# A minibinder for methylmalonyl-CoA epimerase

The target is methylmalonyl-CoA epimerase.

Target sequence: MTRLDHVGIACRDLDASVAFYRSTYGFEVEHEEVNEEQGVREAMLRVNGTDDGGATYLQLLEPTRADSPVAKFLERNGEGVHHVAFGTADVAATAAGVGGSGVRVLDAEPRRGTAGSRIVFLHPKDCGGVLTELVQSPDGAHGELDGAHGERDDDRPGISG

Starting binder: DAARRRAIRDRVRRADDLVKSGDMTEDQAFAYLQALLSHAPPEDQDLIWRLMQETDFYRRYSR

All structures and effects described here come from computed predictions, and none has been measured.

## Helix 2 and its surroundings

D23Q/H39N/D46L presumably makes the binder inferior to the starting design. The swaps remove acids from a loop and helix 3, and a histidine from helix 2. Neither binder is placed reliably on the target, so contacts offer no explanation.

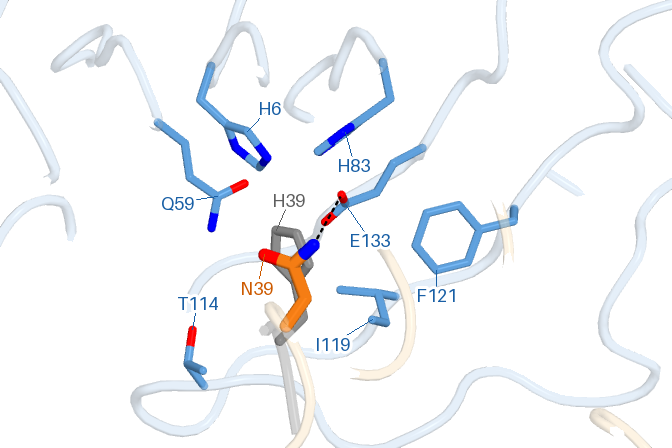
H39N near target His83, Phe121 and Glu133, with the old side chain gray, the new one orange and target residues blue. In every panel, a dashed line is a polar contact in that particular model; the text follows the consensus of the predictions, so the two can differ.

The L37M swap in helix 2 leaves predicted affinity about the same. One greasy side chain replaces another of similar size, and the binding position stays uncertain.

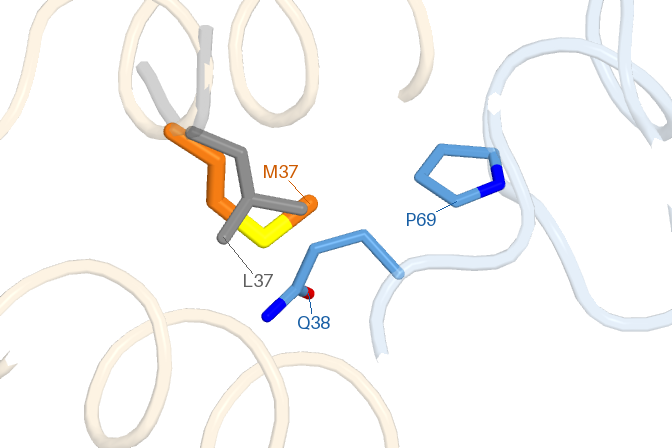
L37M beside target Gln38 and Pro69.

For L37Y, the predicted call is worse. A bulky phenol may suit this position less than an aliphatic chain, though there is no dependable complex to check.

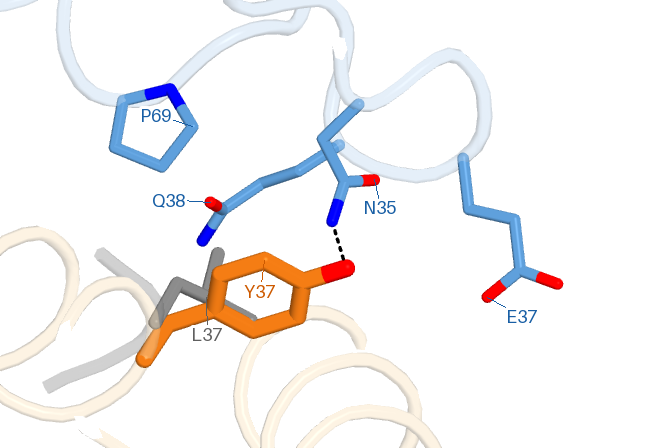
L37Y beside target Glu37, Gln38 and Pro69.

Consider D23F/Q34N/L37Y. Expected affinity is lowered. The tyrosine is already unfavorable alone, and with placement still unresolved, the other swaps cannot be judged. The starting sequence remains the working design.

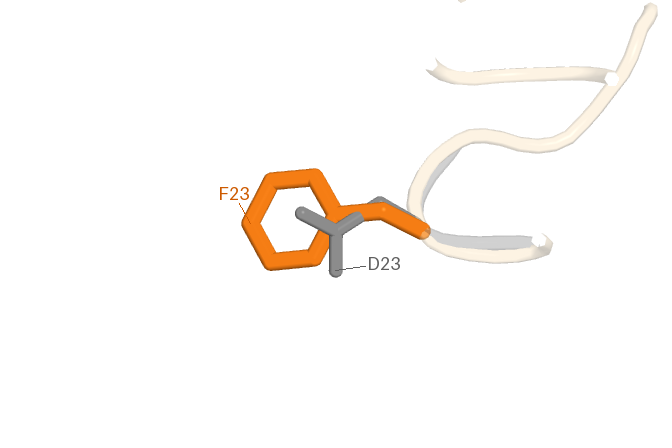
D23F, with the old binder overlaid on the new pose and no target residue close enough to draw.

A35M presumably makes the binder far superior to the working design. A well-defined complex appears, with Met35 of helix 2 lying against target His82, His83 and Phe121. A long, flexible, nonpolar chain can mold itself to rings that alanine's methyl would struggle to reach, and it probably anchors the helix. This variant becomes the working design.

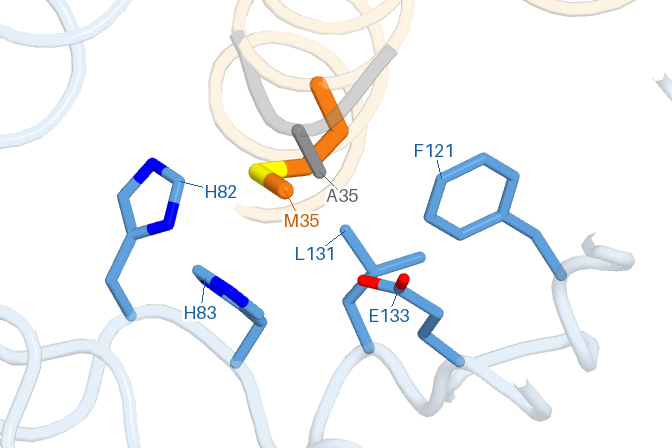
A35M among target His82, His83 and Phe121.

The M35S swap sharply decreases predicted affinity. Serine still meets target Phe121 but loses the histidines. Binder Ala31 and Leu37 also leave target Leu131 and Gln38, respectively, and a new contact between binder Asp23 and target His123 does not compensate. Like alanine, serine seems too short to fill the site.

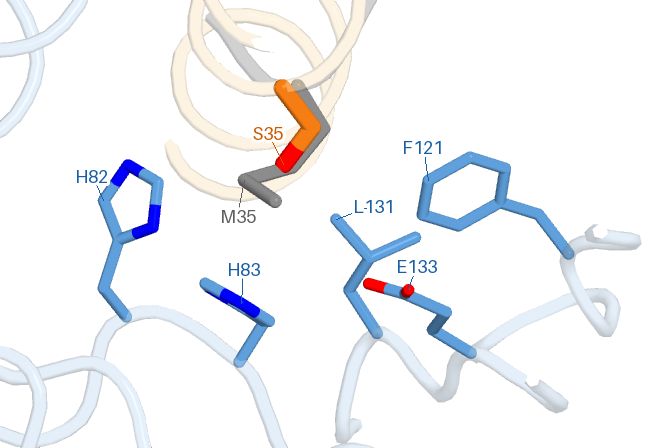
M35S near target His82, His83 and Phe121.

## The central helix and the rim

For R11S/L33V/W49F, the predicted call is little difference. In helix 1, Ser11 gives up arginine's salt bridge to target Asp107, but replaces a like-charge approach to target Arg111 with a hydrogen bond. Binder Val33 still touches target Pro69. In helix 3, Phe49 stays against the target's Arg65–Pro69 stretch but cannot donate tryptophan's hydrogen bond to the target's Glu37 backbone. Gains and losses may cancel, and the swaps are not kept.

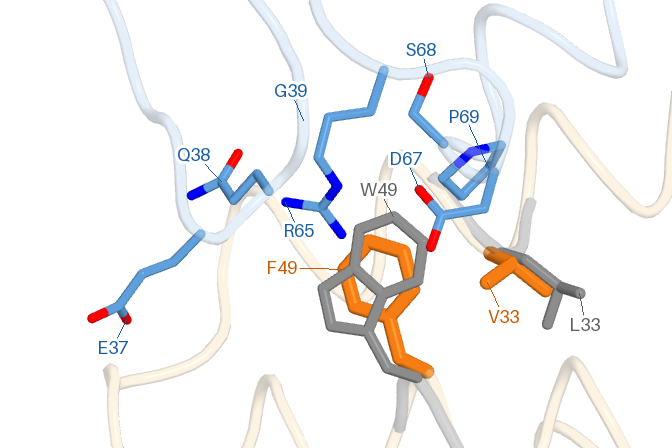
W49F and L33V near target Glu37, Gln38 and Pro69.

Consider Y32M, in helix 2. Modelled affinity is lowered. Tyrosine rests on target Leu106, Phe121 and Leu131 while hydrogen bonding to target Asp107. Methionine keeps only the Phe121 and Leu131 contacts, and binder Met24 and Ala31 lose some packing too. A nonpolar patch with an acid at its edge apparently suits a ring tipped with a hydroxyl.

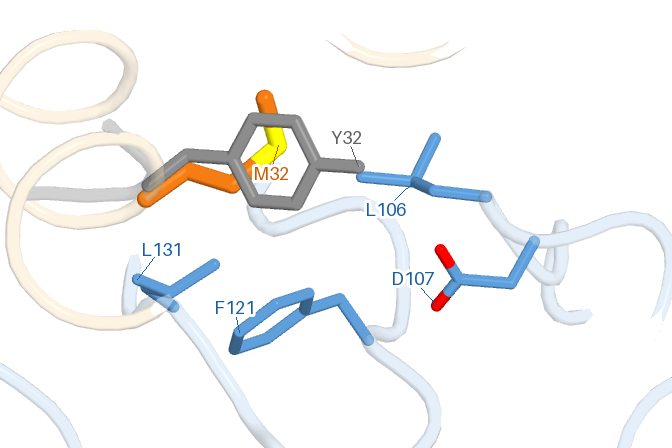
Y32M with target Leu106, Asp107, Phe121 and Leu131.

R63E presumably leaves the binder on par with the working design. This terminal residue makes no lasting contact with the target in either form, which probably explains why reversing its charge matters so little.

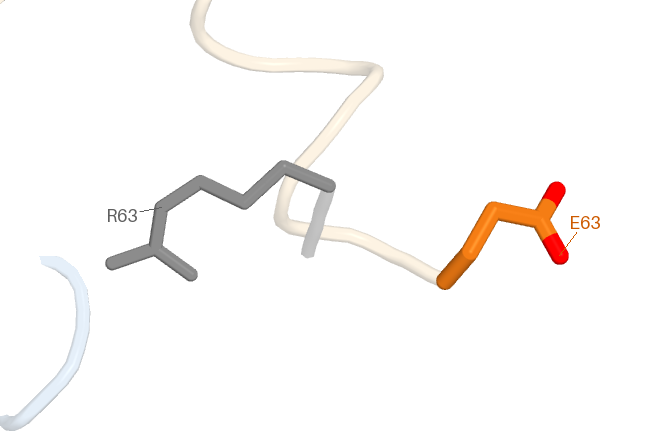
R63E, with the old binder overlaid on the new pose and no target residue near enough to show.

The M35N/L37H/R63W swaps greatly decrease predicted affinity, and the complex becomes uncertain. Polar side chains replace the methionine against target His82, His83 and Phe121 and the leucine against target Gln38. Given the serine result, losing Met35 is a likely contributor, though its share is not isolated.

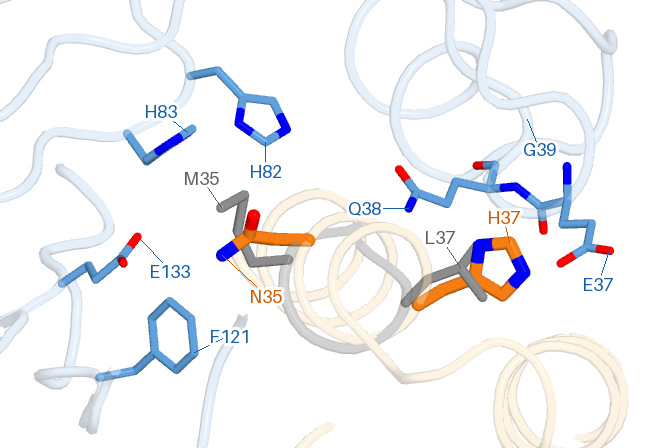
M35N and L37H overlaid on the earlier pose, near target Gln38, His82, His83 and Phe121.

For R14K, in helix 1, the predicted call is no real change. Arginine hydrogen bonds to the backbone of target Leu106, whereas lysine only grazes Val105 and Leu106. Meanwhile, target Lys125 trades a salt bridge with binder Asp23 for a hydrogen bond to the binder's Gly22 backbone. These polar links appear exchangeable, and Arg14 stays.

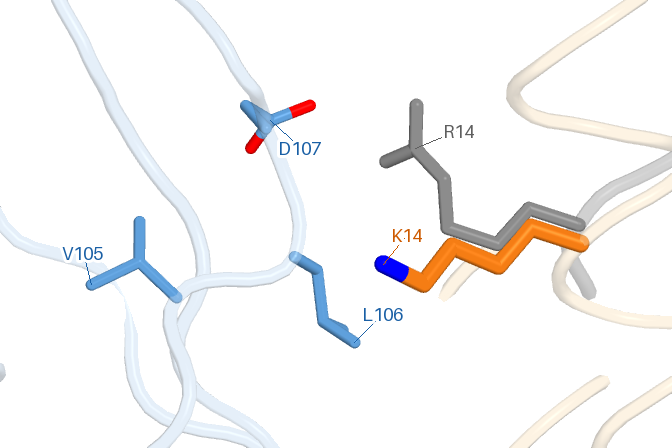
R14K beside target Val105, Leu106 and Asp107.

## Around the target's Gln38 and Pro69

Consider M52F, in helix 3. Expected affinity is neither appreciably raised nor lowered. The ring keeps methionine's contact with target Pro69 and adds Ser68, but binder Phe30, Leu37 and Tyr58 lose interactions. The extra bulk seems merely to redistribute contact, and the swap is dropped.

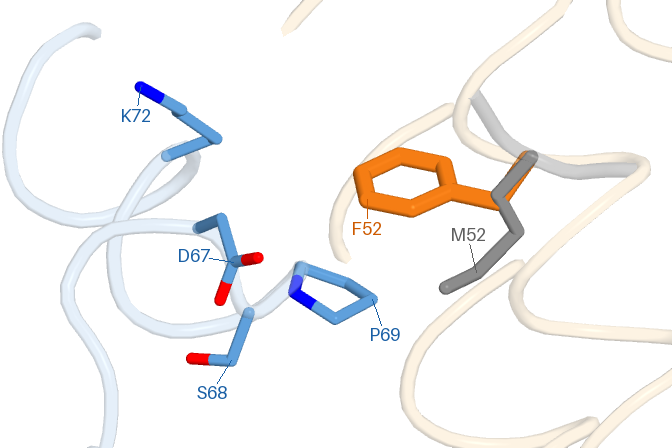
M52F beside target Ser68 and Pro69.

R14W/E26K/Q34F presumably makes the binder far inferior to the working design. No trustworthy placement remains. Besides removing Arg14, the variant puts a positive charge where binder Glu26 paired with target Arg76. It also replaces binder Gln34, which hydrogen bonds to the backbones of target Gln38 and Val70, with a ring that cannot. Repulsion and unsatisfied backbone groups could both contribute.

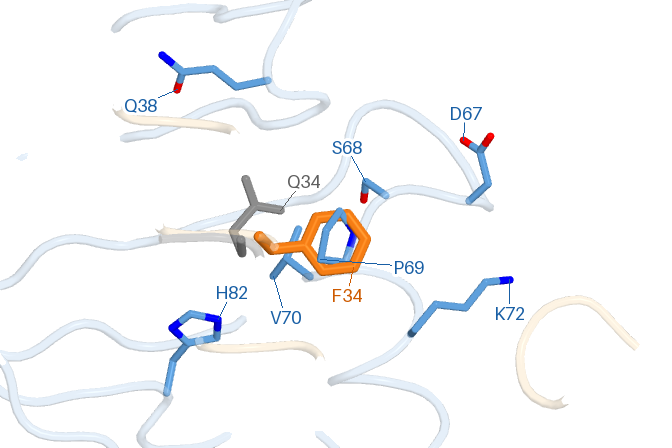
Q34F overlaid on the earlier pose, near target Gln38, Pro69, Val70 and His82.

The A31L/S38N/W49Y swaps strongly decrease predicted affinity, and the binder's position is again in doubt. Its Ala31 sits against target Phe73, His82 and Leu131, where leucine may be too large. Its Ser38 and Trp49 hydrogen bond to target Gln38 and Glu37, respectively, and those bonds could be disturbed too. The effects cannot be separated here.

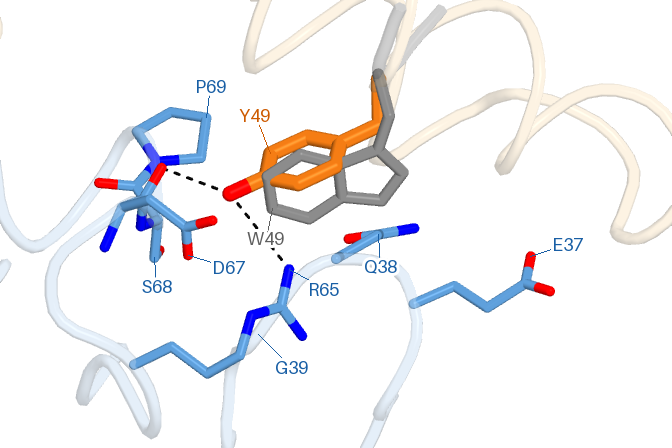
W49Y near target Glu37, Gln38 and Arg65.

For L37T, the predicted call is much worse. Threonine still touches target Gln38, yet binder Trp49 and Tyr58 lose hydrogen bonds to the backbones of target Glu37 and Asp67, and binder Ala31 leaves target Leu131. Short, polar and a poor helix former, threonine may fail to support its neighbors. Methionine's earlier tolerance and tyrosine's penalty fit a preference for a sizeable aliphatic chain.

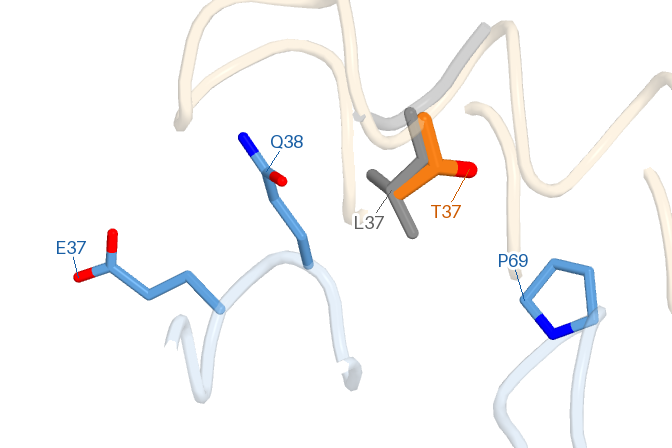
L37T beside target Glu37, Gln38 and Pro69.

Consider Q28N/W49Y/Y61N. Predicted affinity is raised, and this becomes the working design. In helix 2, Asn28 preserves glutamine's contact with target Pro124 and its hydrogen bond to the target's Gly129 backbone. Tyr49 still covers the target's Arg65–Pro69 stretch, while its backbone partner shifts from target Glu37 to Gln38. In helix 4, Asn61 gives up tyrosine's packing against target Lys72 and Glu75, and its backbone hydrogen bonds to Lys72. Binder Gln34 also gains target Val40.

No single swap can take the credit. Since Tyr49 is acceptable here, however, the earlier loss with A31L/S38N/W49Y probably involves its companions.

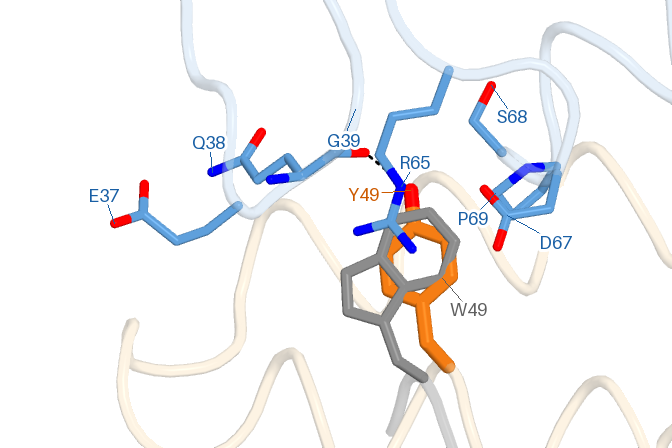
W49Y with target Gln38, Arg65, Asp67 and Pro69.

F30M/L33R/L37R presumably makes the binder much inferior to the working design, and the model can no longer place it with confidence. All the replaced residues lie against target Pro69, with Phe30 also reaching target Lys72 and Phe73. Removing a ring and introducing arginines probably spoils this nonpolar cluster and brings positive charge toward Lys72.

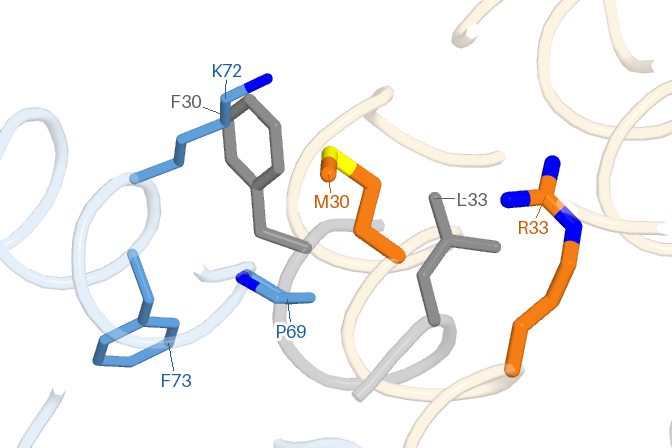
F30M and L33R near target Pro69, Lys72 and Phe73.

The Q45V swap in helix 3 hardly alters predicted affinity. Either side chain leans on target Glu37, suggesting that the amide is dispensable. New hydrogen bonds from the binder's backbone to target Gln38 may offset packing lost by binder Gln34 and Tyr49. Gln45 is retained.

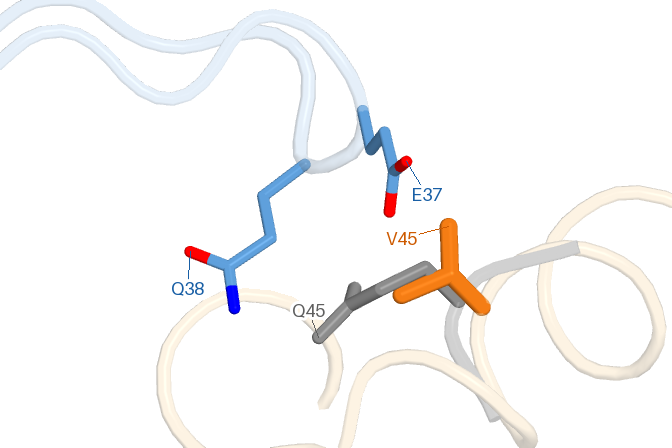
Q45V beside target Glu37 and Gln38.

For L37A, the predicted call is far worse. Leucine, which in this working design rests on target Pro69, gives way to a methyl that only brushes target Gln38. Binder Leu33 also loses Pro69, and binder Gln34 loses its hydrogen bond to the Gln38 backbone. New contacts elsewhere, including binder His39 with target Glu133, do not make up the loss. Because alanine favors helices, missing bulk is the likelier cause.

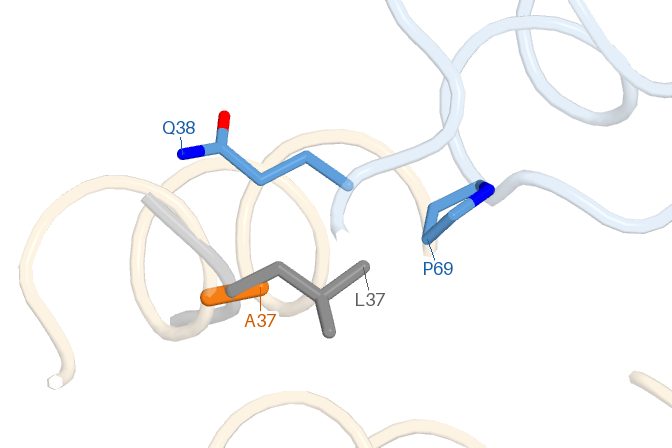
L37A beside target Gln38 and Pro69.

## What the target asks of a binder

The best design carries A35M and Q28N/W49Y/Y61N. It forms a confidently modelled complex and is predicted to bind far better than the start.

Final binder: DAARRRAIRDRVRRADDLVKSGDMTEDNAFAYLQMLLSHAPPEDQDLIYRLMQETDFYRRNSR

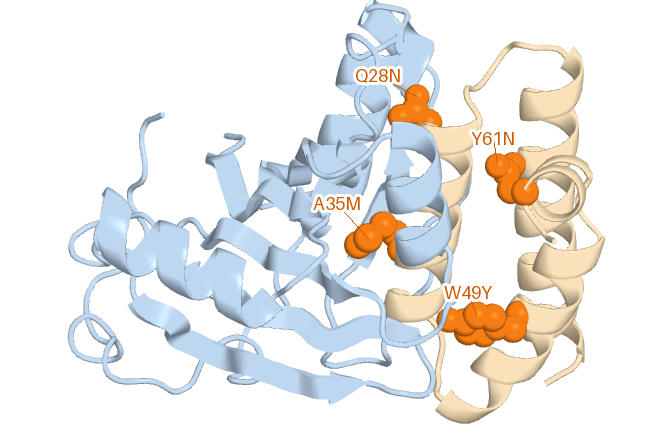
The final complex, with the target pale blue, the binder pale orange and side chains that differ from the start as orange spheres.

The predictions favor an interface carried by helix 2. Single swaps support a long nonpolar side chain, methionine, at binder position 35 against target His82, His83 and Phe121. They also support leucine at 37, beside target Gln38 and Pro69, and tyrosine at 32, spanning target Phe121 and Asp107.

Combined swaps suggest, less firmly, a small residue at binder position 31, nonpolar residues at 30 and 33, a glutamine at 34 to bond with the target's backbone, and an acid at 26 facing target Arg76. An aromatic side chain at 49 covers the target's Arg65–Pro69 stretch, with tyrosine present in the best design. Binder positions 14, 45, 52 and 63 tolerate the swaps tried.

The predictions disfavor short side chains at binder positions 35 and 37, tyrosine at 37, loss of the phenol at 32 and, more tentatively, positive charges crowded around target Pro69.